The nanobody followed here covers a strand of an exotoxin from a Buttiauxella species, together with the loop leading into that strand and a neighboring patch of hydrophobic side chains. All structures are computed, and every gain or loss in binding is a prediction rather than a measurement.

Target sequence: MSLCKSHLHALFYFFSFSACATTKYIDMNLYGVLIAPPVCTIPGNSIIYVDLGDKILNSRINGLNYLTDFSIPLSCTGSPAGVNMSINGTEASFGNKVLKASKDGLGVRFIRNGASQPINSWFAVDYRQSVALQVAPVREAGSVISGGYFNATATVTLQLP

Starting nanobody: QVQLQESGGGLVQAGGSLTLSCAVSGLASSIILAGWFRQAPGKEREFVAAIIVKPGITYYTDSVKGRFTISRDNAKNTVFLQMNSLKPEDTAVYYCAATTPKVLFGMDTEGMYSYWGQGTQVTVSS

Folding the sequences together gives this model.
Amino acid sequence: MSLCKSHLHALFYFFSFSACATTKYIDMNLYGVLIAPPVCTIPGNSIIYVDLGDKILNSRINGLNYLTDFSIPLSCTGSPAGVNMSINGTEASFGNKVLKASKDGLGVRFIRNGASQPINSWFAVDYRQSVALQVAPVREAGSVISGGYFNATATVTLQLP
Amino acid sequence: QVQLQESGGGLVQAGGSLTLSCAVSGLASSIILAGWFRQAPGKEREFVAAIIVKPGITYYTDSVKGRFTISRDNAKNTVFLQMNSLKPEDTAVYYCAATTPKVLFGMDTEGMYSYWGQGTQVTVSS
Repeated sequence: MSLCKSHLHALFYFFSFSACATTKYIDMNLYGVLIAPPVCTIPGNSIIYVDLGDKILNSRINGLNYLTDFSIPLSCTGSPAGVNMSINGTEASFGNKVLKASKDGLGVRFIRNGASQPINSWFAVDYRQSVALQVAPVREAGSVISGGYFNATATVTLQLP
Repeated sequence: QVQLQESGGGLVQAGGSLTLSCAVSGLASSIILAGWFRQAPGKEREFVAAIIVKPGITYYTDSVKGRFTISRDNAKNTVFLQMNSLKPEDTAVYYCAATTPKVLFGMDTEGMYSYWGQGTQVTVSS
């Protein structure tokens, strides 16, 4: 630290003022934050199991009856720019990307935001809220589903764009 | 209402075996999923195994795969956990749990299970 001194001299018409400036090192702490990439997970396993039971009537299997609600919670670290979800499974042979169920000619239709949600297809989700979904059984036109227990299985995957 | 009662717990030496039973009463036919959870002293309760009642699909936590087997006797409304090659780390209170919702998601998550037993103690000595 430097000190400056000056003295007033009486024989001169000007004044020298001593400003004692102390030069002080200011400690600068440079730091960075290593930000881990965002990670999104589904609490629990990723498996959806649909139990349609053994009492559904063929005449009422139309993709609208026997509607059942469920939701998929998400847990994310960081602030991802977006999250995509896909419901994956075996497609029913009669089309429109519905999930194949345990009986020939029987499928499961997924519904999101009031519209059919194709399986094996990516859709954007708001990771701050649980994803609300519905399912309903659907059958191939003209088919008669044999009696017995009806079920279906799918998985859920997440992707950060 | 569904009621669950565990039995078959006890003291066993490491490398030994135990079979836990879970008797299901009340609306037993409405059960879609049954499972076993365990809580070691000072730890959170953790998932062990689950069975989807029909068609009998099973799930296990990694630490018990190949050693534990979950099964169900449909005629007796009883869920079993066969525990082989027991280790001291398997010491815990074991809880039977079950649920009835038609759509199952997160089958290893406590929140999916609506009905719980009171627990049975399993102690594995060195």

Residues are numbered sequentially along each chain, without an antibody numbering scheme. At the start, the binder's CDR3 loop pairs backbone to backbone with target Tyr49 and Asp51, while CDR1 and CDR2 add side-chain contacts. Each variant is made from the best design so far, the incumbent.

## Variant 1: K102Y

Binder Lys102 lies against target Asp51, and their backbones share a hydrogen bond. With K102Y, predicted affinity decreases sharply, and no reliable pose emerges. A neutral, bulky ring probably suits this acidic neighbor less than a flexible, positive side chain does.

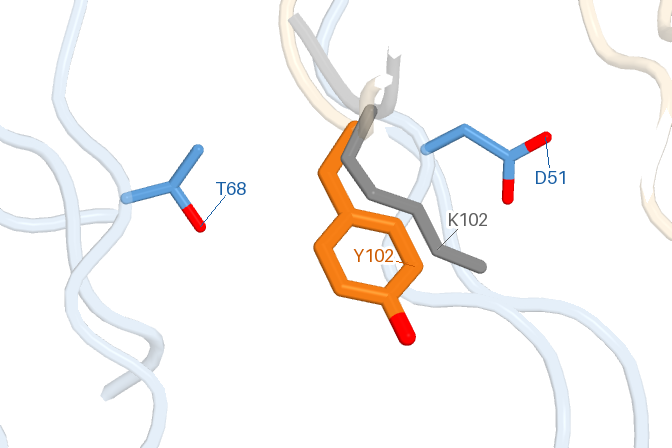
K102Y near target Asp51 and Thr68, with the old side chain in gray, the new one in orange and target residues in blue. These views use one predicted model apiece and draw its polar contacts as dashes; the text counts only contacts that most of the models share.

## Variant 2: V103S

V103S replaces a binder valine nestled against target Val50, Thr68 and Phe70. Predicted affinity decreases steeply, leaving the binder's placement uncertain. Small, polar serine is likely a poor cover for this largely hydrophobic patch.

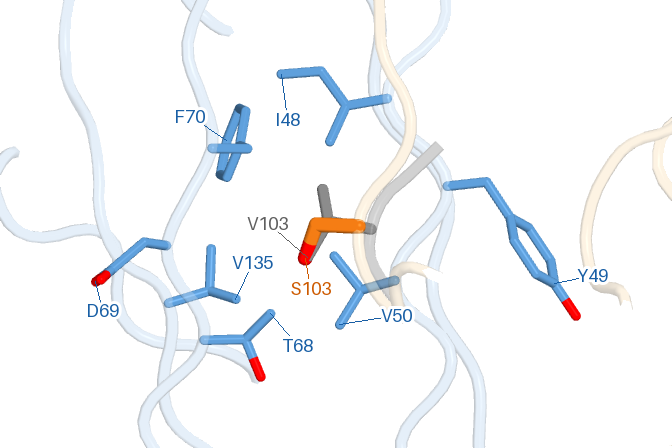
V103S with target Val50, Thr68 and Phe70.

## Variant 3: I32Y+F105M

Binder Ile32 touches target Asp51, while binder Phe105 reaches a cluster including target Ile42, Ile48, Ile72 and Val156. I32Y+F105M brings a large decrease in predicted affinity. With no dependable structure, neither change can be singled out.

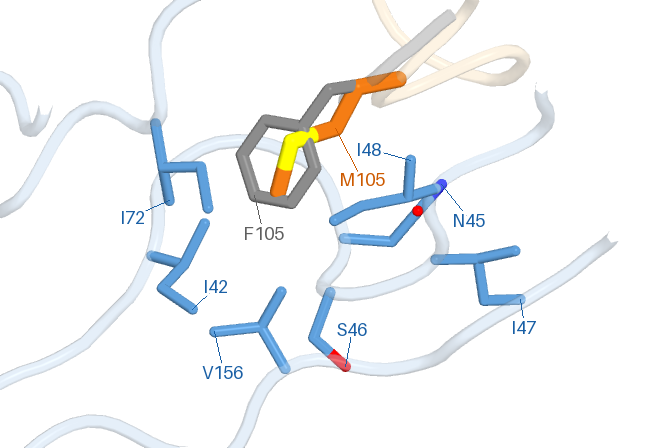
F105M among target Ile42, Ile48, Ile72 and Val156.

## Variant 4: I52L+T109I

I52L+T109I alters binder Ile52, which rests on target Tyr49, and binder Thr109, which hydrogen-bonds to the backbone of target Gly44. Predicted affinity decreases greatly, and the pose is unresolved. Isoleucine lacks threonine's hydroxyl, which may matter, though so may the reshaped side chain at 52.

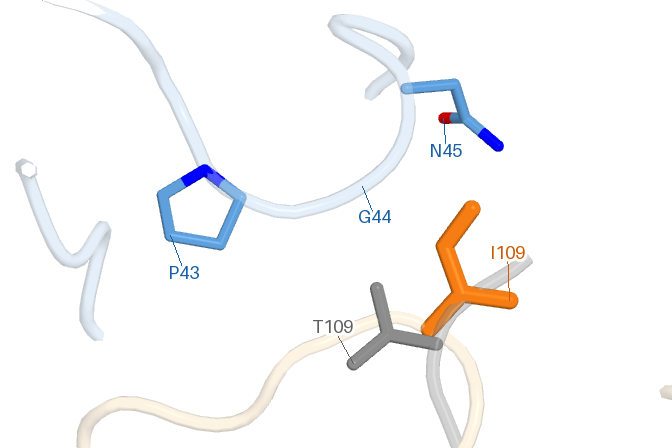
T109I laid onto the incumbent's pose, beside target Pro43, Gly44 and Asn45.

## Variant 5: I52V+V103M+F105Y+D108S

This variant changes binder Ile52 on target Tyr49, binder Val103 and Phe105 on the hydrophobic patch, and binder Asp108, which hydrogen-bonds to the backbone of target Asn45. The decrease in predicted affinity is large. No trustworthy pose shows which change is responsible.

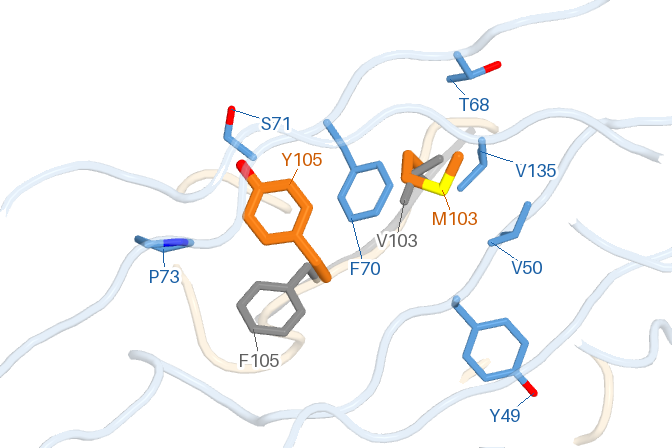
F105Y and V103M with target Val50, Thr68, Phe70 and Pro73.

## Variant 6: K102R+F105V

K102R+F105V replaces the binder's lysine beside target Asp51 and its phenylalanine in the hydrophobic cluster. Predicted affinity increases, and this becomes the incumbent.

Binder Arg102 keeps the backbone bond and adds a salt bridge to target Asp51. Binder Val105 covers a smaller area, on target Phe70 and Ile72. Nearby, binder Gly106 gains a backbone-to-backbone bond with target Ile47, while binder Met107 and Thr109 reach target Tyr49 and Pro43, respectively. The salt bridge may help, and the smaller valine may let the loop settle against the strand, but the two changes are not tested separately.

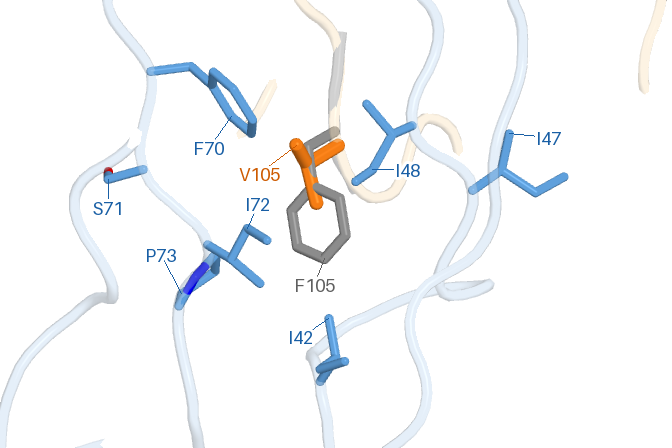
F105V with target Ile42, Ile48, Phe70 and Ile72.

## Variant 7: I32D+P55I+R102H+L104W

Binder Ile32 and Arg102 both meet target Asp51. Binder Pro55 grazes target Tyr49, which binder Leu104 holds through both backbone and side chain. Changing all four decreases predicted affinity severely, with no clear pose. Removing a salt bridge while placing another acid near target Asp51 is one plausible cause.

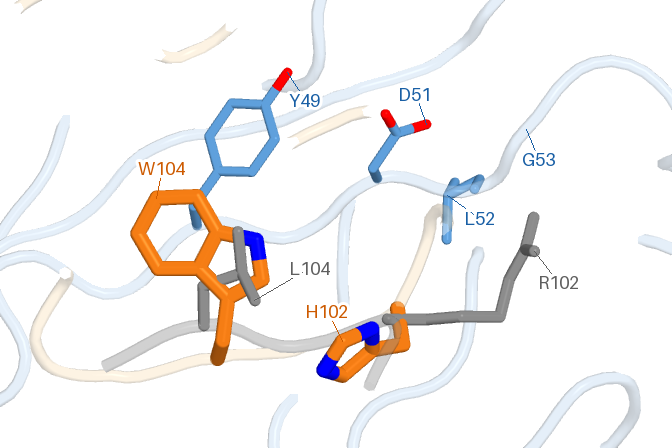
R102H and L104W beside target Tyr49 and Asp51.

## Variant 8: P55E+Y59S

P55E+Y59S changes two light contacts: binder Pro55 brushes target Tyr49, Tyr149 and Asn151, and binder Tyr59 skims target Ile47. Predicted affinity decreases sharply.

Binder Glu55 lies against target Tyr149 and hydrogen-bonds to target Asn151, but binder Ser59 only just reaches target Asn45, and binder Met107 loses target Ile47 and Tyr49. The new hydrogen bond apparently cannot repay the lost hydrophobic packing.

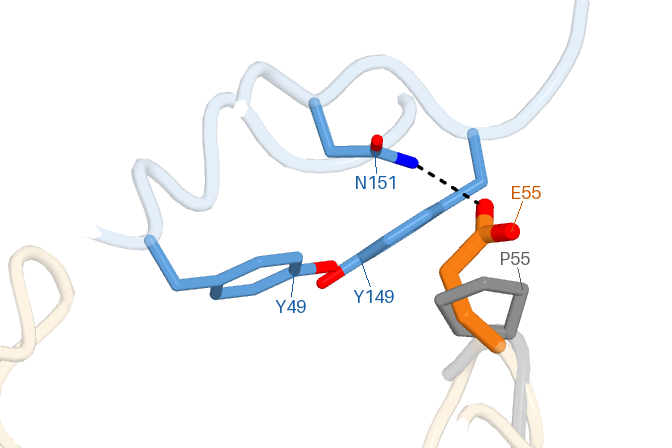
P55E with target Tyr49, Tyr149 and Asn151.

## Variant 9: G106W

G106W replaces the binder glycine whose backbone pairs with target Ile47. A large decrease in predicted affinity follows, and the binder cannot be placed reliably. The loop may lack room for a side chain here, or need glycine's flexibility.

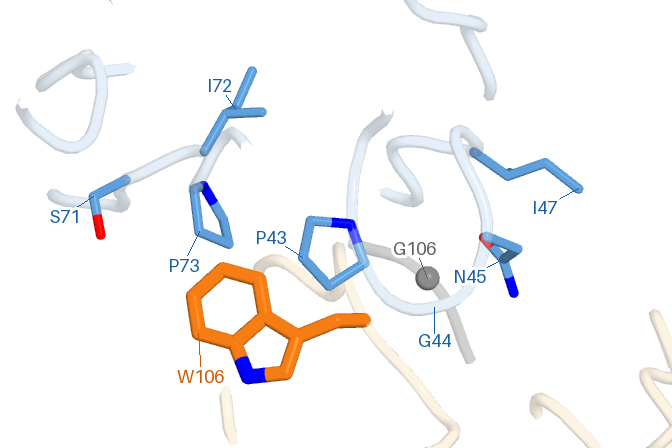
G106W near target Asn45, Ile47 and Pro73.

## Variant 10: I31V+P55V+G106V+D108K

In the binder, Ile31 has no steady contact, Pro55 lightly touches target Tyr149, Gly106 bonds to target Ile47, and Asp108 bonds to target Asn45. When all four change, predicted affinity decreases greatly and the pose becomes uncertain. Losing the glycine is a reasonable suspect, given variant 9.

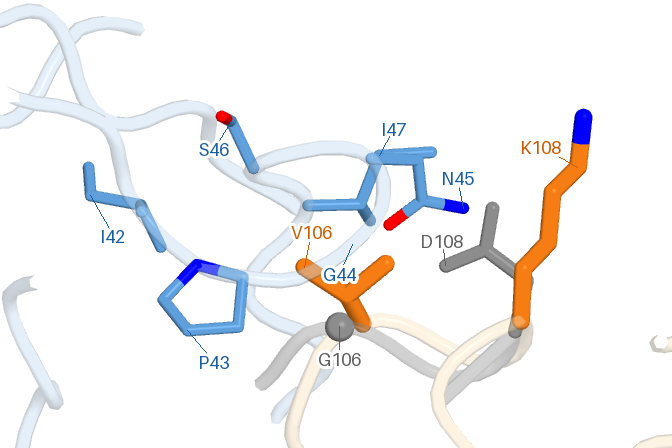
G106V and D108K laid onto the incumbent's pose, near target Gly44, Asn45 and Ile47.

## Variant 11: V103L+L104A+V105S+D108T

These changes span CDR3: binder Val103 and Val105 on target Phe70, binder Leu104 on target Tyr49, and binder Asp108 on target Gly44 and Asn45. Predicted affinity decreases steeply, without a credible pose. Alanine and serine may strip away too much hydrophobic surface.

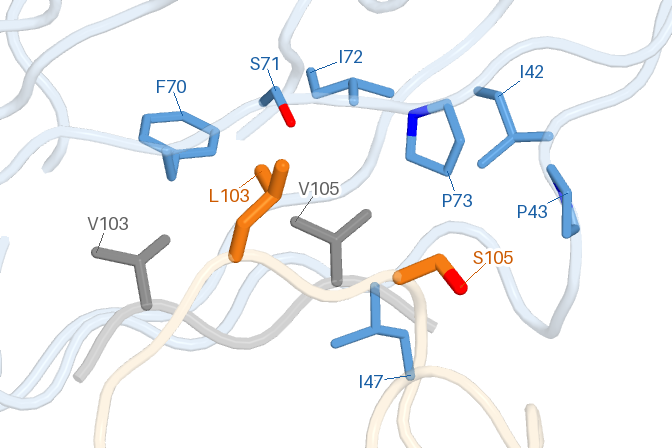
V103L and V105S laid onto the incumbent's pose, near target Phe70 and Ile72.

## Variant 12: P55V

P55V alone replaces the binder proline at the fringe of target Tyr49, Tyr149 and Asn151. Predicted affinity increases, so the change is carried forward.

Binder Val55 now sits against target Tyr149, and binder Thr109 trades its contact with target Pro43 for a hydrogen bond to the backbone of target Gly44. Valine's branched hydrocarbon probably fits the aromatic ring better. Its presence in variant 10 shows how a useful change can hide in a losing combination.

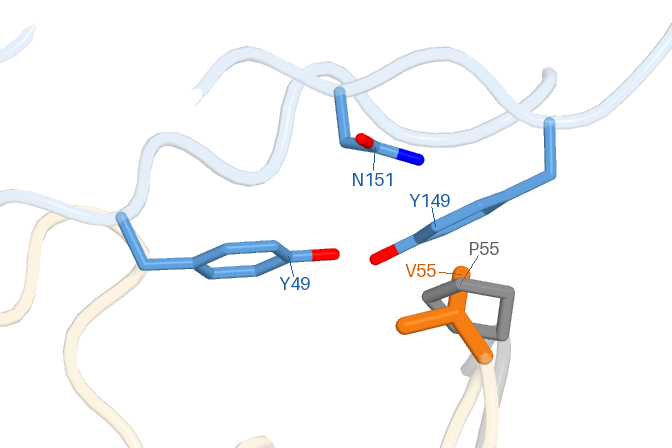
P55V with target Tyr49, Tyr149 and Asn151.

## Variant 13: K54L+V55W+V103F+L104W

Binder Lys54 and Val55 touch target Tyr149, while binder Val103 and Leu104 touch target Val50 and Tyr49, respectively. Replacing them decreases predicted affinity by a wide margin. No convincing pose results, but adding three aromatic side chains could well crowd the interface.

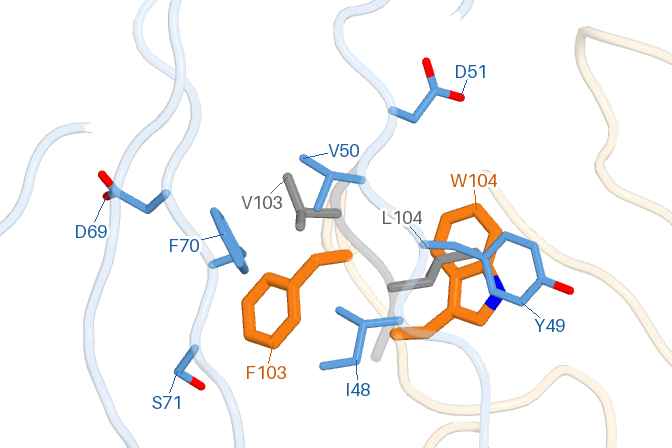
V103F and L104W near target Tyr49, Val50 and Phe70.

## Variant 14: I31V+I57T+P101S+D108K

Binder Ile31, Ile57 and Pro101 make no steady target contact, whereas binder Asp108 touches target Gly44 and hydrogen-bonds to the backbone of target Asn45. Together the changes increase predicted affinity, and all four join the incumbent.

Binder Lys108 touches only target Gly44, and the other three still lack steady contacts. Binder Gly106 loses its bond to target Ile47, binder Met107 leaves target Tyr49, and binder Thr109 shifts from target Gly44 back to Pro43. These contacts do not explain the gain.

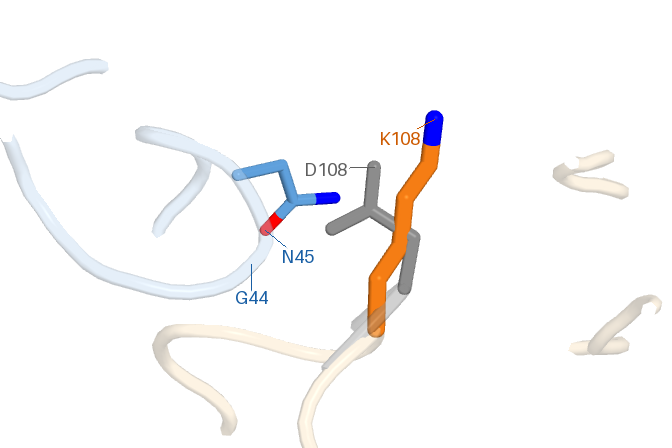
D108K beside target Gly44 and Asn45.

## Variant 15: G106H

Binder Gly106 now makes a backbone hydrogen bond with target Asn45. With G106H, predicted affinity decreases sharply and no reliable pose remains. Like tryptophan, histidine probably crowds or distorts this part of the loop.

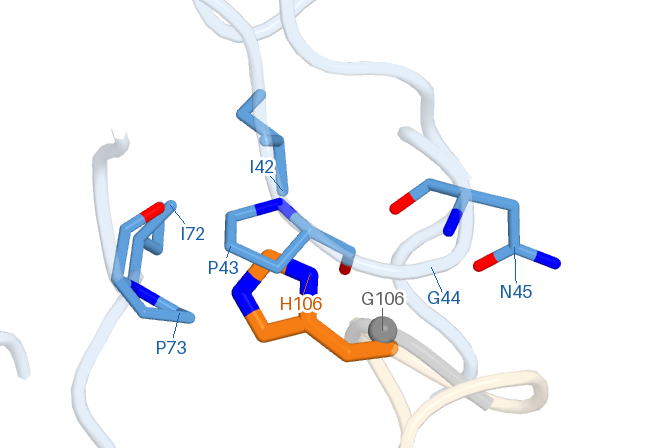
G106H laid onto the incumbent's pose, near target Pro43, Asn45 and Pro73.

## Variant 16: K108D

K108D returns binder Lys108, which rests on target Gly44, to aspartate. Predicted affinity decreases. Binder Asp108 regains its bond to the backbone of target Asn45, but binder Met107 loses its own backbone bond to that residue. The reversal isolates a benefit from lysine, perhaps through the way the loop sits.

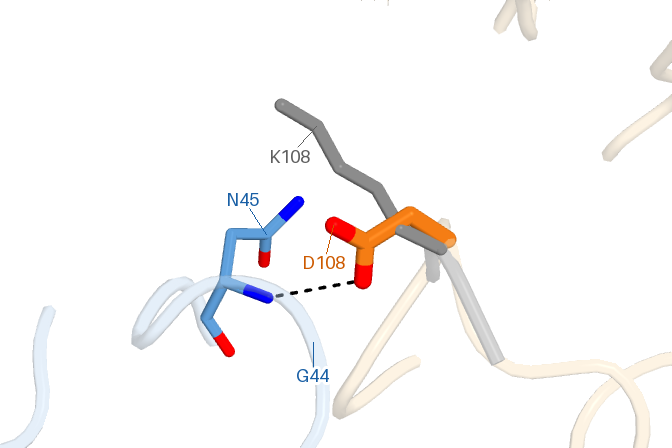
K108D beside target Gly44 and Asn45.

## Variant 17: L104W

L104W enlarges the binder leucine that lies on target Tyr49 and pairs with its backbone. The result is a decrease in predicted affinity. Binder Trp104 keeps both interactions, and binder Met107 and Thr109 gain contacts with the target loop, but binder Val55 loses target Tyr49. The larger ring may keep CDR2 from sharing that tyrosine.

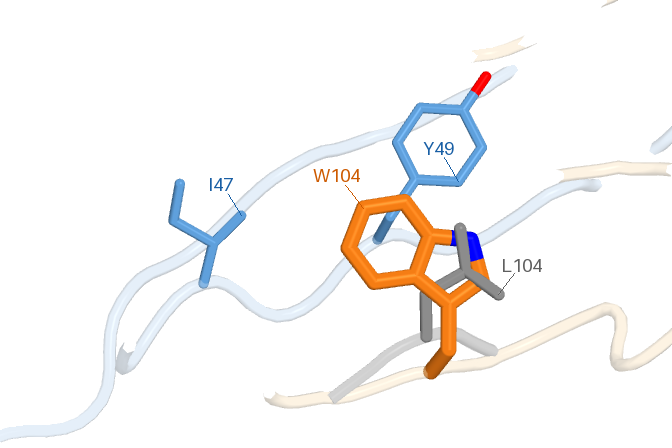
L104W with target Ile47 and Tyr49.

## What this target wants

The best design is variant 14, which carries I31V+P55V+I57T+P101S+K102R+F105V+D108K. Its predicted affinity is far higher than the starting design's, and its interface is modelled with confidence.

Final sequence: QVQLQESGGGLVQAGGSLTLSCAVSGLASSVILAGWFRQAPGKEREFVAAIIVKVGTTYYTDSVKGRFTISRDNAKNTVFLQMNSLKPEDTAVYYCAATTSRVLVGMKTEGMYSYWGQGTQVTVSS

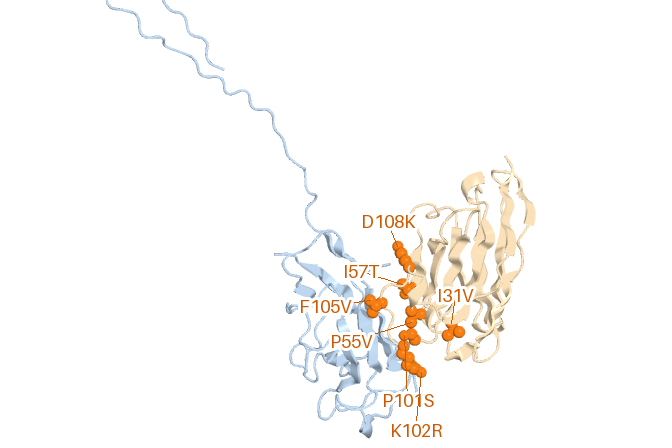
The final complex, with the target in pale blue, the binder in pale orange and side chains that differ from the start as orange spheres.

The predictions favor a CDR3 that pairs with the target strand through the backbones of binder positions 102 and 104. Position 102 suits a positive side chain, with arginine forming a salt bridge to target Asp51. Modest hydrophobic residues follow it: binder Val103 and Val105 cover the patch around target Phe70, and binder Leu104 lies on target Tyr49. Around this core, the favored binder residues are valine at 55 between target Tyr49 and Tyr149, glycine at 106, and lysine over aspartate at 108.

The single changes argue against tyrosine at 102, serine at 103, tryptophan at 104 and bulky side chains at 106. On this surface, extra size or an added hydrogen bond is no guarantee of higher predicted affinity, so each change is best judged by what happens to its neighbors as well.